Researcher: The target is a SnoaL-like domain-containing protein from Ectothiorhodospiraceae.

Target sequence, possibly a single domain: MCYLLSKLPAAKRLTSRKSQPDGALMKHTEQFLREFNEAWAREDAAAILAAVTDDIRFRMANEAGVGSKEDFAKVLNDMQGSGNTFELAIDRVIVGDGQAAVNGEMRMTDTSGQKKIYAFCDIYTLRGDKISEMMAYVMEKAAS

Starting nanobody, numbered sequentially rather than by an antibody scheme: EVQLVESGGGLVQAGGSLRLSCVASGIDISNNSMAWYRQPPGNERDWVATIYGDSTAYADSVKGRFTVSRDNAKNTLYLQMNSLEPEDTATYYCWDGYNKIWGQGTLVTVSS

Here is the predicted structure of the unmutated complex.
């Protein structure tokens, strides 16, 4: 009986979490998502894979998608060694409870110097300090 | 000159263990995204494990058997491989994802 009662510290832990400013948690999550998007811009599959859960569900909005880290790693293999360069411009990071959204632009320059601009909006589900779900809405912008 | 040099490969019996090392020179890998990949004979290169900061990740086929780690003082990445199986036979490559640099590989052969 005494042993089981000594195993109930959750109220103290919850109180500690409730006393922390929501702004500090949102700022940590925002920084994590900015770093994650920078990893995409530099085509860093290793950093991307470190940031997701084993059961990651990844989908481009116009495609079926994948539901495991190993299948996600295969998707990322296709982006390595392209020779393209990317410039990321994040417009907004919106952080909710266990969910987030990031939108912005990705400017691609190919090896011939030709440029394309992609507008994106990514929807994330977070579990712990990793991404468990990512849905990407990506649209090529018209030349201006 | 910037290099990643793998070592520790060889012939091992099924159920055995090996530790692979990847020594970096000309760059500091302490804060870089680092990974191990492997290429089975006649097949494409597959992702095995990643380490970035305190985060690690593993392919399903090696999870629970392989451990990636690094020693920043030695500028070295490790892959501890336990409970080896014949399907683990491959050339293992070290990858620096930040600088986009591959090592030359080290051959691991697991016999039954």
């Amino acid at each position: 009986m005494c042993y089981l009662l000594s195993k109930l510290p959750a109220a103290k832990r919850l109180t500690s979490r409730k006393s922390q400013p929501d702004g500090a948690l949102m700022k940590h999550t925002e920084q994590f998502l900015r770093e994650f998007n920078e990893a995409w811009a530099r085509e860093d599959a290793a950093a991307i894979l470190a940031a997701v859960t084993d059961d990651i569900r990844f989908r481009m909005a116009n495609e079926a998608g994948v539901g495991s880290k190993e299948d996600f790693a295969k998707v990322l293999n296709d982006m390595q060694g392209s020779g393209n360069t990317f410039e990321l411009a994040i417009d907004r990071v919106i952080v909710g409870d266990g969910q987030a959204a990031v939108n912005g632009e990705m400017r691609m320059t190919d090896t011939s110097g030709q440029k394309k601009i992609y507008a994106f909006c990514d929807i994330y589900t977070l579990r712990g300090d990793k991404i468990s779900e990512m849905m990407a809405y990506v649209m090529e912008k018209a030349a201006s | 000159e910037v290099q990643l040099v793998e070592s520790g490969g060889g012939l091992v019996q099924a159920g055995g263990s090996l530790r692979l090392s990847c020594v970096a020179s000309g760059i500091d890998i302490s804060n870089n995204s680092m990974a191990w990949y492997r290429q089975p004979p006649g097949n494409e290169r597959d992702w095995v494990a990643t380490i970035y900061g305190d985060s690690t990740a593993y392919a399903d086929s090696v999870k629970g058997r392989f451990t990636v780690s690094r020693d920043n003082a030695k500028n070295t990445l490790y892959l501890q491989m336990n409970s080896l199986e014949p399907e683990d036979t491959a050339t293992y490559y070290c990858w620096d994802g930040y600088n986009k640099i591959w090592g030359q590989g080290t051959l691991v052969t697991v016999s039954s």

Modeller: All structures and outcomes here are computed predictions, with no binding measurements behind them.

Researcher: What does W95D, in the nanobody's CDR3, do?

Modeller: It ranks far worse than the starting design, which remains our reference. W95 only grazes target A46 and Q80, yet with aspartate the model cannot place the nanobody reliably. Such light contacts hardly explain the loss. The large ring may support the nanobody's own structure in a way a small, charged group cannot.

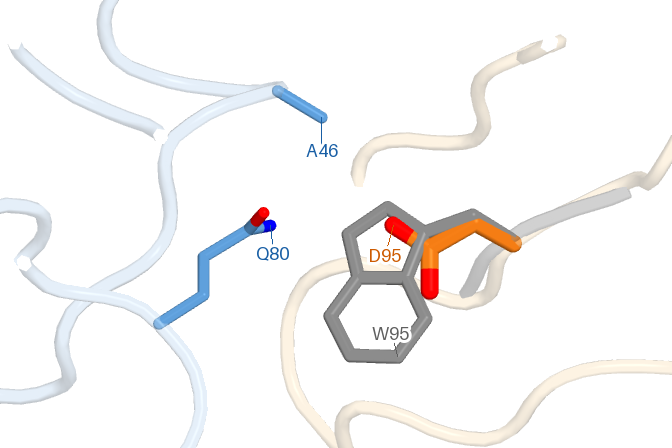
W95D overlaid on the reference pose, with the old side chain gray, the new one orange, and target A46 and Q80 blue. The close-ups each come from a single predicted structure, whose polar contacts are dashed; some don't hold up in repeat predictions, and the text doesn't count them.

Researcher: And A57V, in CDR2?

Modeller: The calculation strongly disfavors it. A57 rests against target K69, and valine leaves the docking uncertain. Valine branches right beside the backbone, so it may need more room than this contact allows.

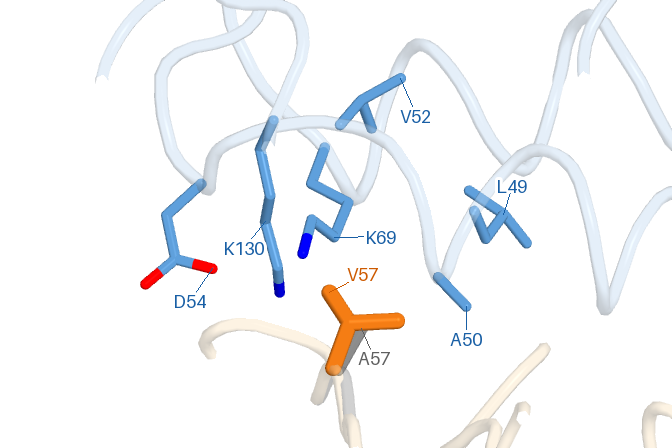
A57V on the reference pose, with target L49, A50, K69 and K130.

Researcher: What about methionine at the same position, A57M?

Modeller: That also ranks far worse, and the alanine's contact with target K69 gives way to an unresolved binding mode. Methionine is flexible and unbranched, which suggests that size is the problem it shares with valine.

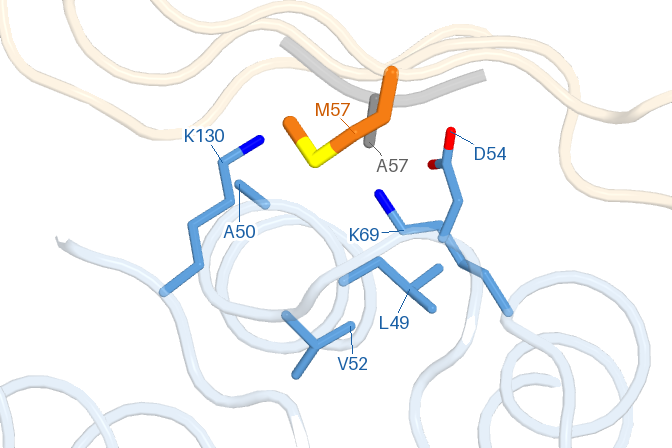
A57M, shown with target L49, A50, K69 and K130.

Researcher: How does T50D, also in CDR2, fare?

Modeller: By the model, this design is much less likely to bind. The nanobody's T50 lies against A46 and A50 on a target helix, while the aspartate variant has no dependable placement. Alanine methyl groups offer a charge nothing in exchange for the water it sheds, which probably makes aspartate costly here.

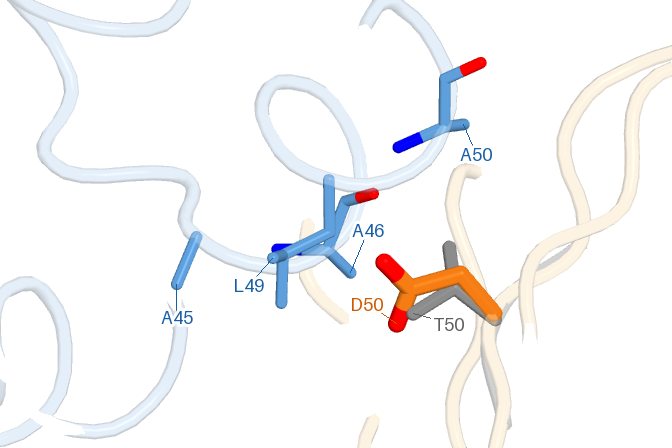
T50D on the reference pose, beside target A46, L49 and A50.

Researcher: And tryptophan there, T50W?

Modeller: It is expected to reduce affinity sharply. The model no longer settles on a complex. Tryptophan offers plenty of nonpolar surface, but its double ring is probably too large for the space threonine occupies against target A46 and A50.

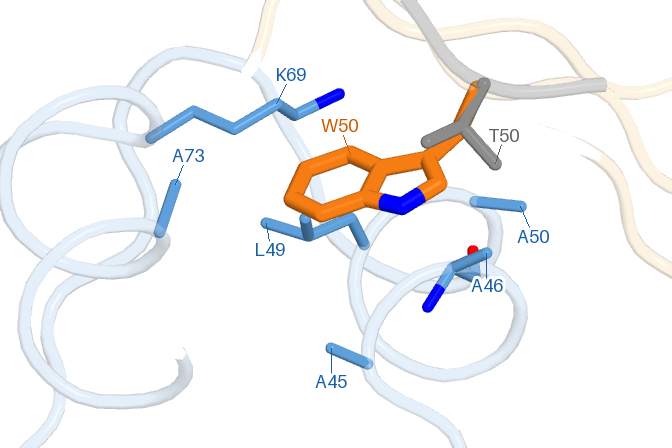
T50W on the reference pose, with target A46, L49, A50 and K69.

Researcher: What happens with S55F in CDR2?

Modeller: It ranks far below the reference. The small serine touches target A50, and with phenylalanine the arrangement of the two proteins becomes uncertain. A bulky ring may keep this part of the loop from approaching the helix.

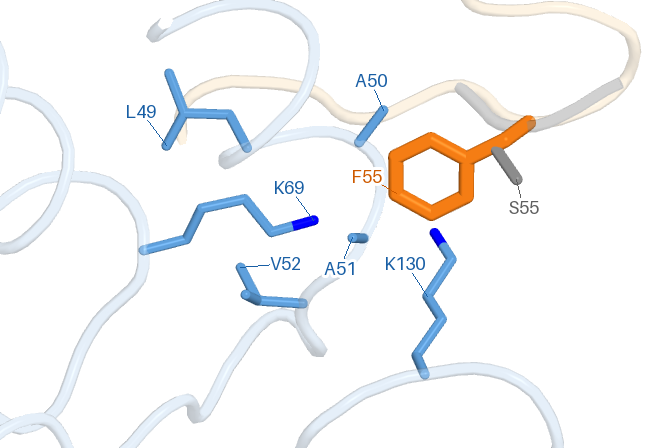
S55F on the reference pose, near target A50, A51 and K130.

Researcher: What about S33G, in CDR1?

Modeller: This mutation is heavily disfavored. S33 hydrogen-bonds to target D44 and nestles against target A46 and A47, whereas the glycine design has no trustworthy pose. Glycine removes the hydroxyl, takes away packing surface and loosens the backbone, and any of these could contribute.

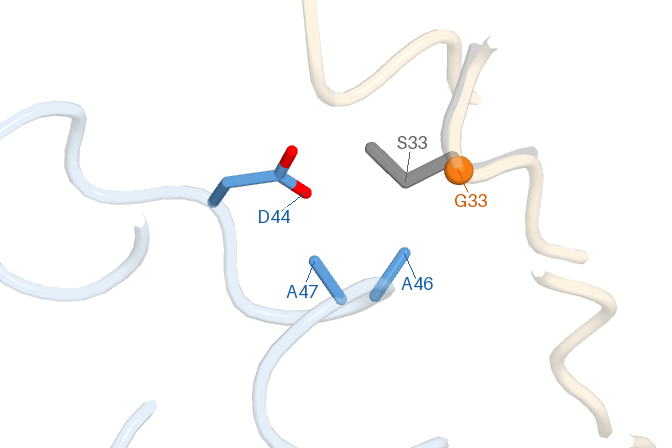
S33G, with target D44, A46 and A47.

Researcher: Back in CDR2, what does T50V do?

Modeller: It ranks better and becomes the reference. Valine keeps threonine's contacts with target A46 and A50 and also reaches target L49. The side chains have nearly the same shape, with a methyl replacing a hydroxyl. Taken with the aspartate and tryptophan results, this suggests that the patch suits a compact, nonpolar group.

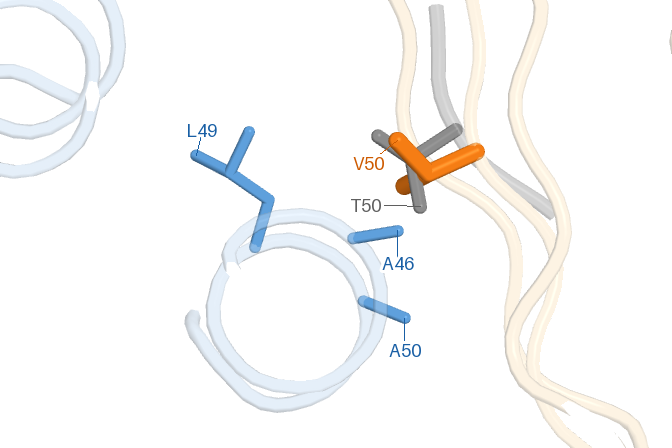
T50V, with target A46, L49 and A50.

Researcher: With V50 carried forward, how does K100G in CDR3 compare?

Modeller: The model finds binding much less likely. K100 hydrogen-bonds to the backbone of target R42, and no reliable complex emerges with glycine. The lysine may tether CDR3 to the target, though extra flexibility from glycine could also matter.

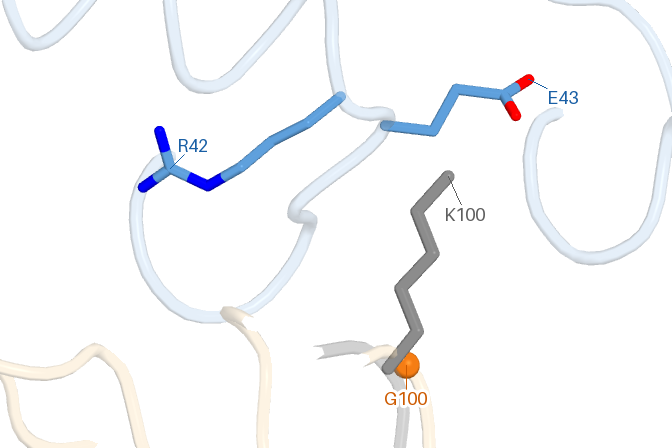
K100G on the reference pose, near target R42 and E43.

Researcher: And Y52F, in CDR2?

Modeller: The calculation favors it, so the reference now carries V50 and F52. Both rings lie against target A47, so the contacts do not explain the gain. Phenylalanine lacks only the tyrosine hydroxyl, and one possibility is that this polar group has no good partner at the interface.

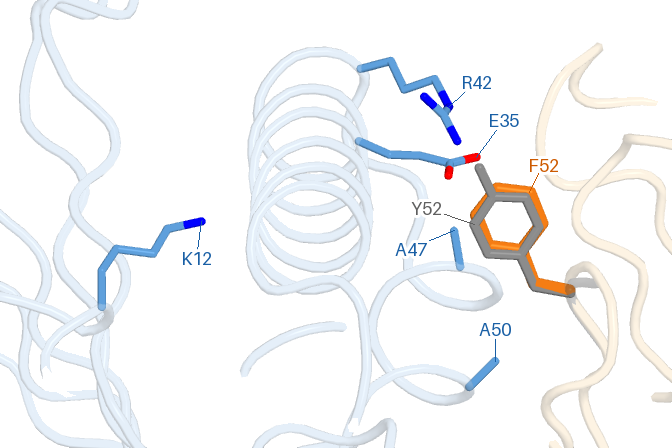
Y52F, with target E35, R42, A47 and A50.

Researcher: What does S55T do in that background?

Modeller: It ranks far worse. Serine sits against target A50, and adding just a methyl group leaves the model unsure where the nanobody belongs. Threonine keeps a hydroxyl, so this result and S55F both point toward limited room, or a loop shape that suits serine.

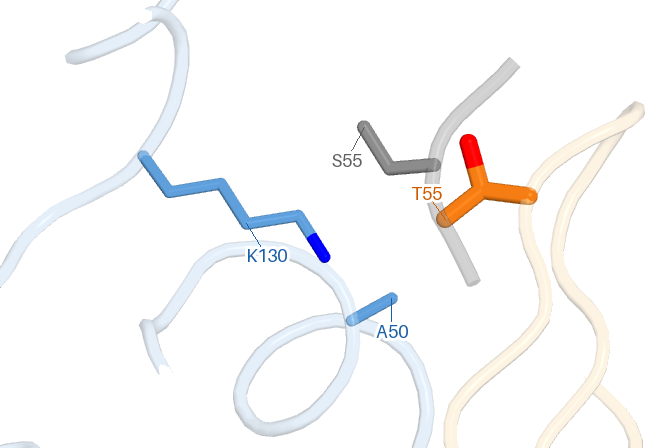
S55T, with target A50 and K130.

Researcher: How about A35M, in CDR1?

Modeller: A large drop in affinity is expected. The nanobody's A35 makes only glancing contact with target A46, and the methionine design cannot be placed with confidence. The longer chain might crowd the target helix or neighboring nanobody residues. A light contact need not mean there is space to fill.

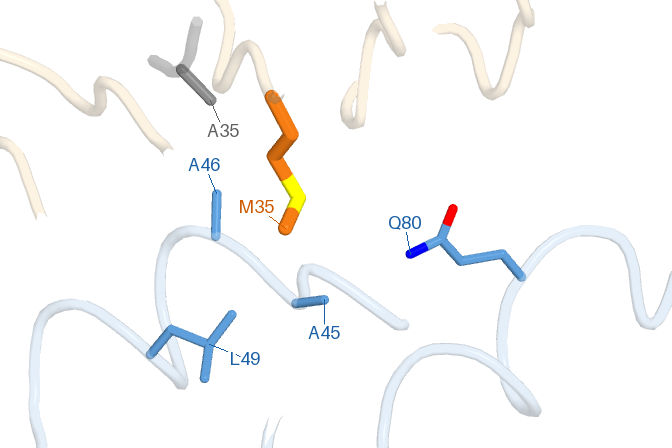
A35M, with target A45, A46, L49 and Q80.

Researcher: What is the effect of Y98P in CDR3?

Modeller: It is strongly disfavored. Y98 leans against target R42, while proline merely brushes target R42 and D44. The nanobody's K100 gains a salt bridge to target E43, but that does not compensate. An aromatic ring gives arginine a broad surface to lie along, and losing it probably matters, as may proline's constraint on the backbone.

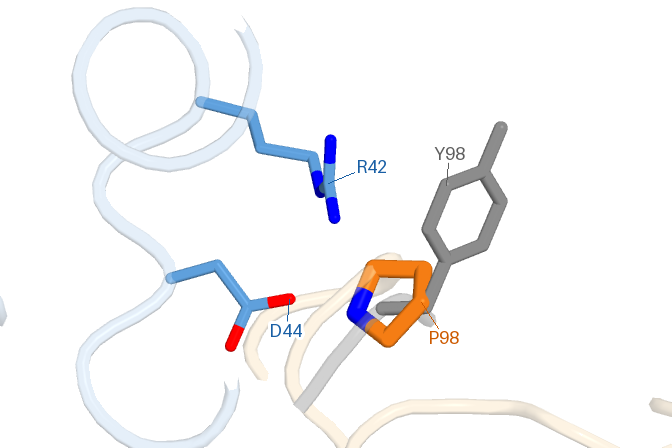
Y98P, with target R42 and D44.

Researcher: What if V50T restores the original threonine in CDR2?

Modeller: That design ranks far worse, so V50 stays. Valine's contacts with target A46, L49 and A50 give way to an uncertain pose, consistent with a preference for nonpolar surface there. Threonine does support a pose in the starting design, which has Y52, so its cost may depend on the surrounding sequence.

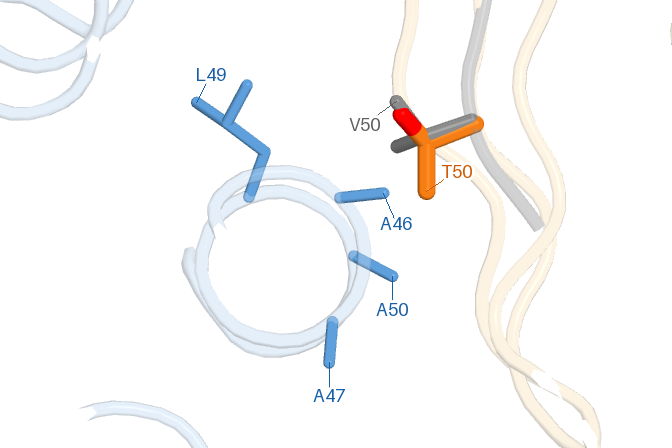
V50T on the reference pose, beside target A46, A47, L49 and A50.

Researcher: And F52L, in the same loop?

Modeller: It is less likely to bind, by the model. Leucine still touches target A47, as phenylalanine does, so the partner is unchanged. Both are hydrophobic, but a flat ring may cover this surface better than a smaller, branched chain.

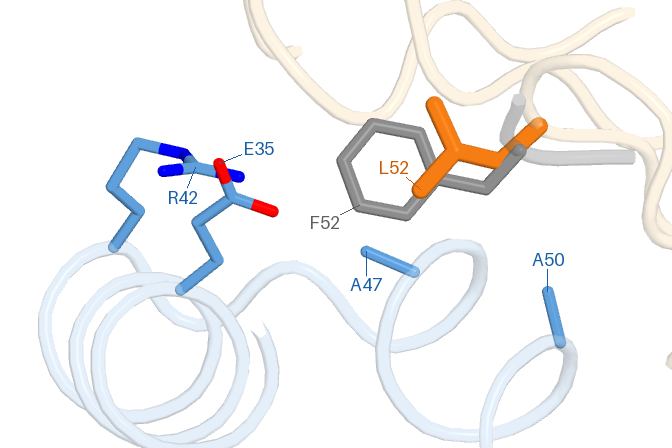
F52L, with target E35, R42, A47 and A50.

Researcher: What does Y98R do in CDR3?

Modeller: It is expected to reduce affinity greatly. In place of a ring resting on target R42, it puts a positive charge beside that arginine, where repulsion is likely. The salt bridge from nanobody K100 to target E43 appears again, without rescuing the design. Proline and arginine both give up the aromatic contact, which may be their common cost.

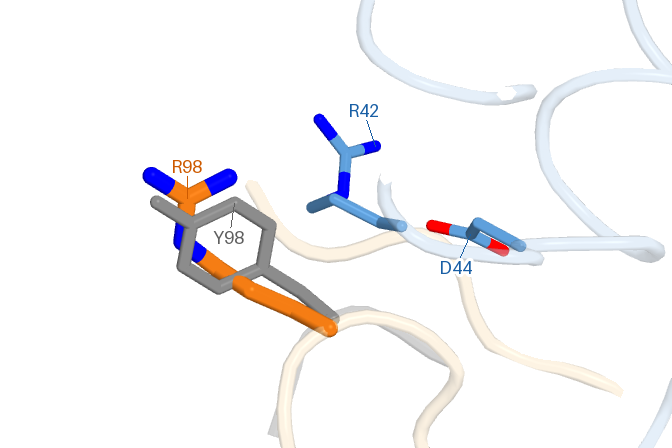
Y98R, with target R42 and D44.

Researcher: How does F52P in CDR2 compare?

Modeller: It falls far below the reference in the ranking. The ring that covers target A47 is gone, and the model finds no convincing placement. Leucine at least preserves that contact, so proline's larger penalty may reflect its shorter reach or a distortion of the loop.

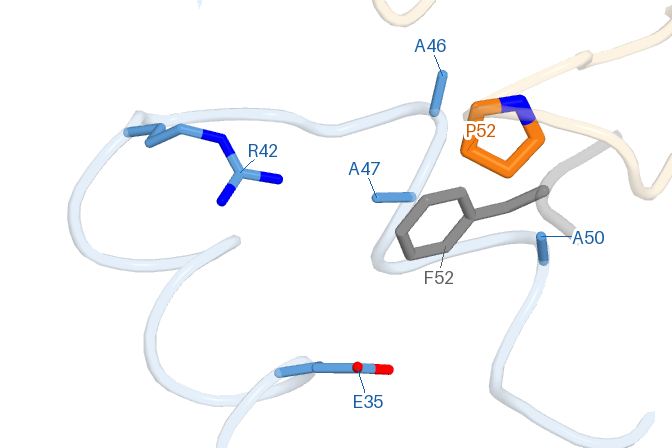
F52P, with target R42, A46, A47 and A50.

Researcher: And G53R, next to it in CDR2?

Modeller: This mutation is expected to enhance affinity, and it joins the reference. Glycine has no consistent contact with the target, whereas arginine forms a salt bridge with E35 on a target helix. The gain plausibly comes from a long, positive side chain reaching that acid while the nearby nonpolar contacts stay in place.

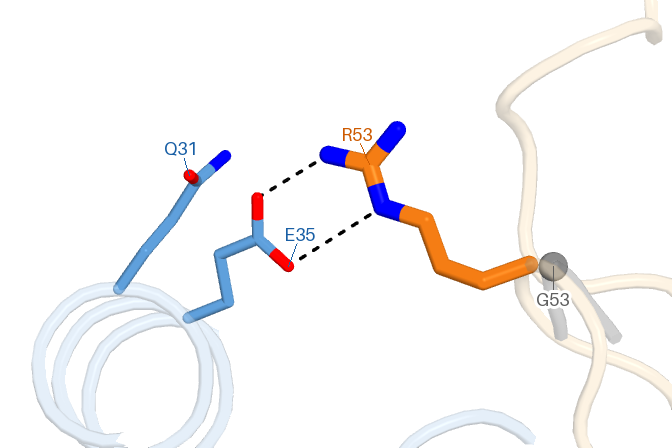
G53R, with target Q31 and E35.

Researcher: Which design is best overall?

Modeller: The one combining T50V, Y52F and G53R. It ranks far better than the start, and its interface is predicted with confidence.

Its sequence is: EVQLVESGGGLVQAGGSLRLSCVASGIDISNNSMAWYRQPPGNERDWVAVIFRDSTAYADSVKGRFTVSRDNAKNTLYLQMNSLEPEDTATYYCWDGYNKIWGQGTLVTVSS

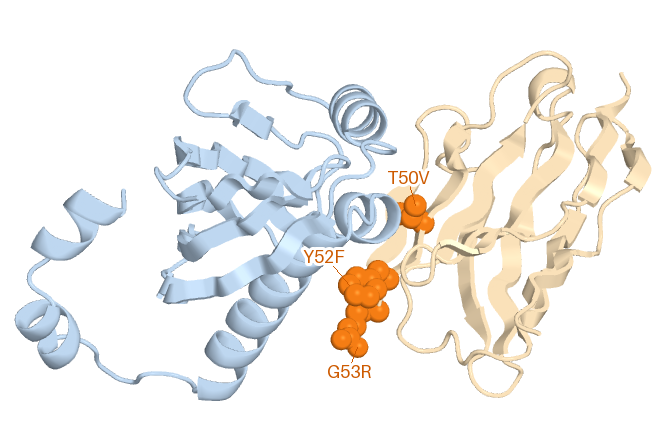
The whole final complex, with the target pale blue, the nanobody pale orange and the side chains that differ from the start as orange spheres.

Researcher: What does this target want from a binder?

Modeller: The predictions favor a close, largely nonpolar fit over the target's helical patch of A46, A47, L49 and A50. On the nanobody, that means a compact hydrophobic residue at 50, best served by valine among those tried, and an aromatic ring at 52, preferably phenylalanine. Small residues are favored at 35, 55 and 57.

Around that patch, the predictions favor complementary partners: the S33 hydroxyl for target D44, a positive R53 for target E35, an aromatic Y98 against target R42, and K100 hydrogen-bonding to the backbone of target R42 and E43.

Other contacts in the final model are untested by mutation. Framework W47 lies against target L49, K69 and A73, and framework K63 forms a salt bridge with target D54. The nanobody's T56 and Y58 make backbone hydrogen bonds with target K130 and K69, respectively, while its D60 remains near the like charge of target E70.

The calculation disfavors added bulk at nanobody positions 35, 55 and 57, a polar, charged or very large residue at 50, proline at 52 or 98, and a positive charge at 98 facing target R42. It also disfavors trimming S33 or K100 to glycine, or exchanging W95 for aspartate, even though that ring has little direct contact with the target.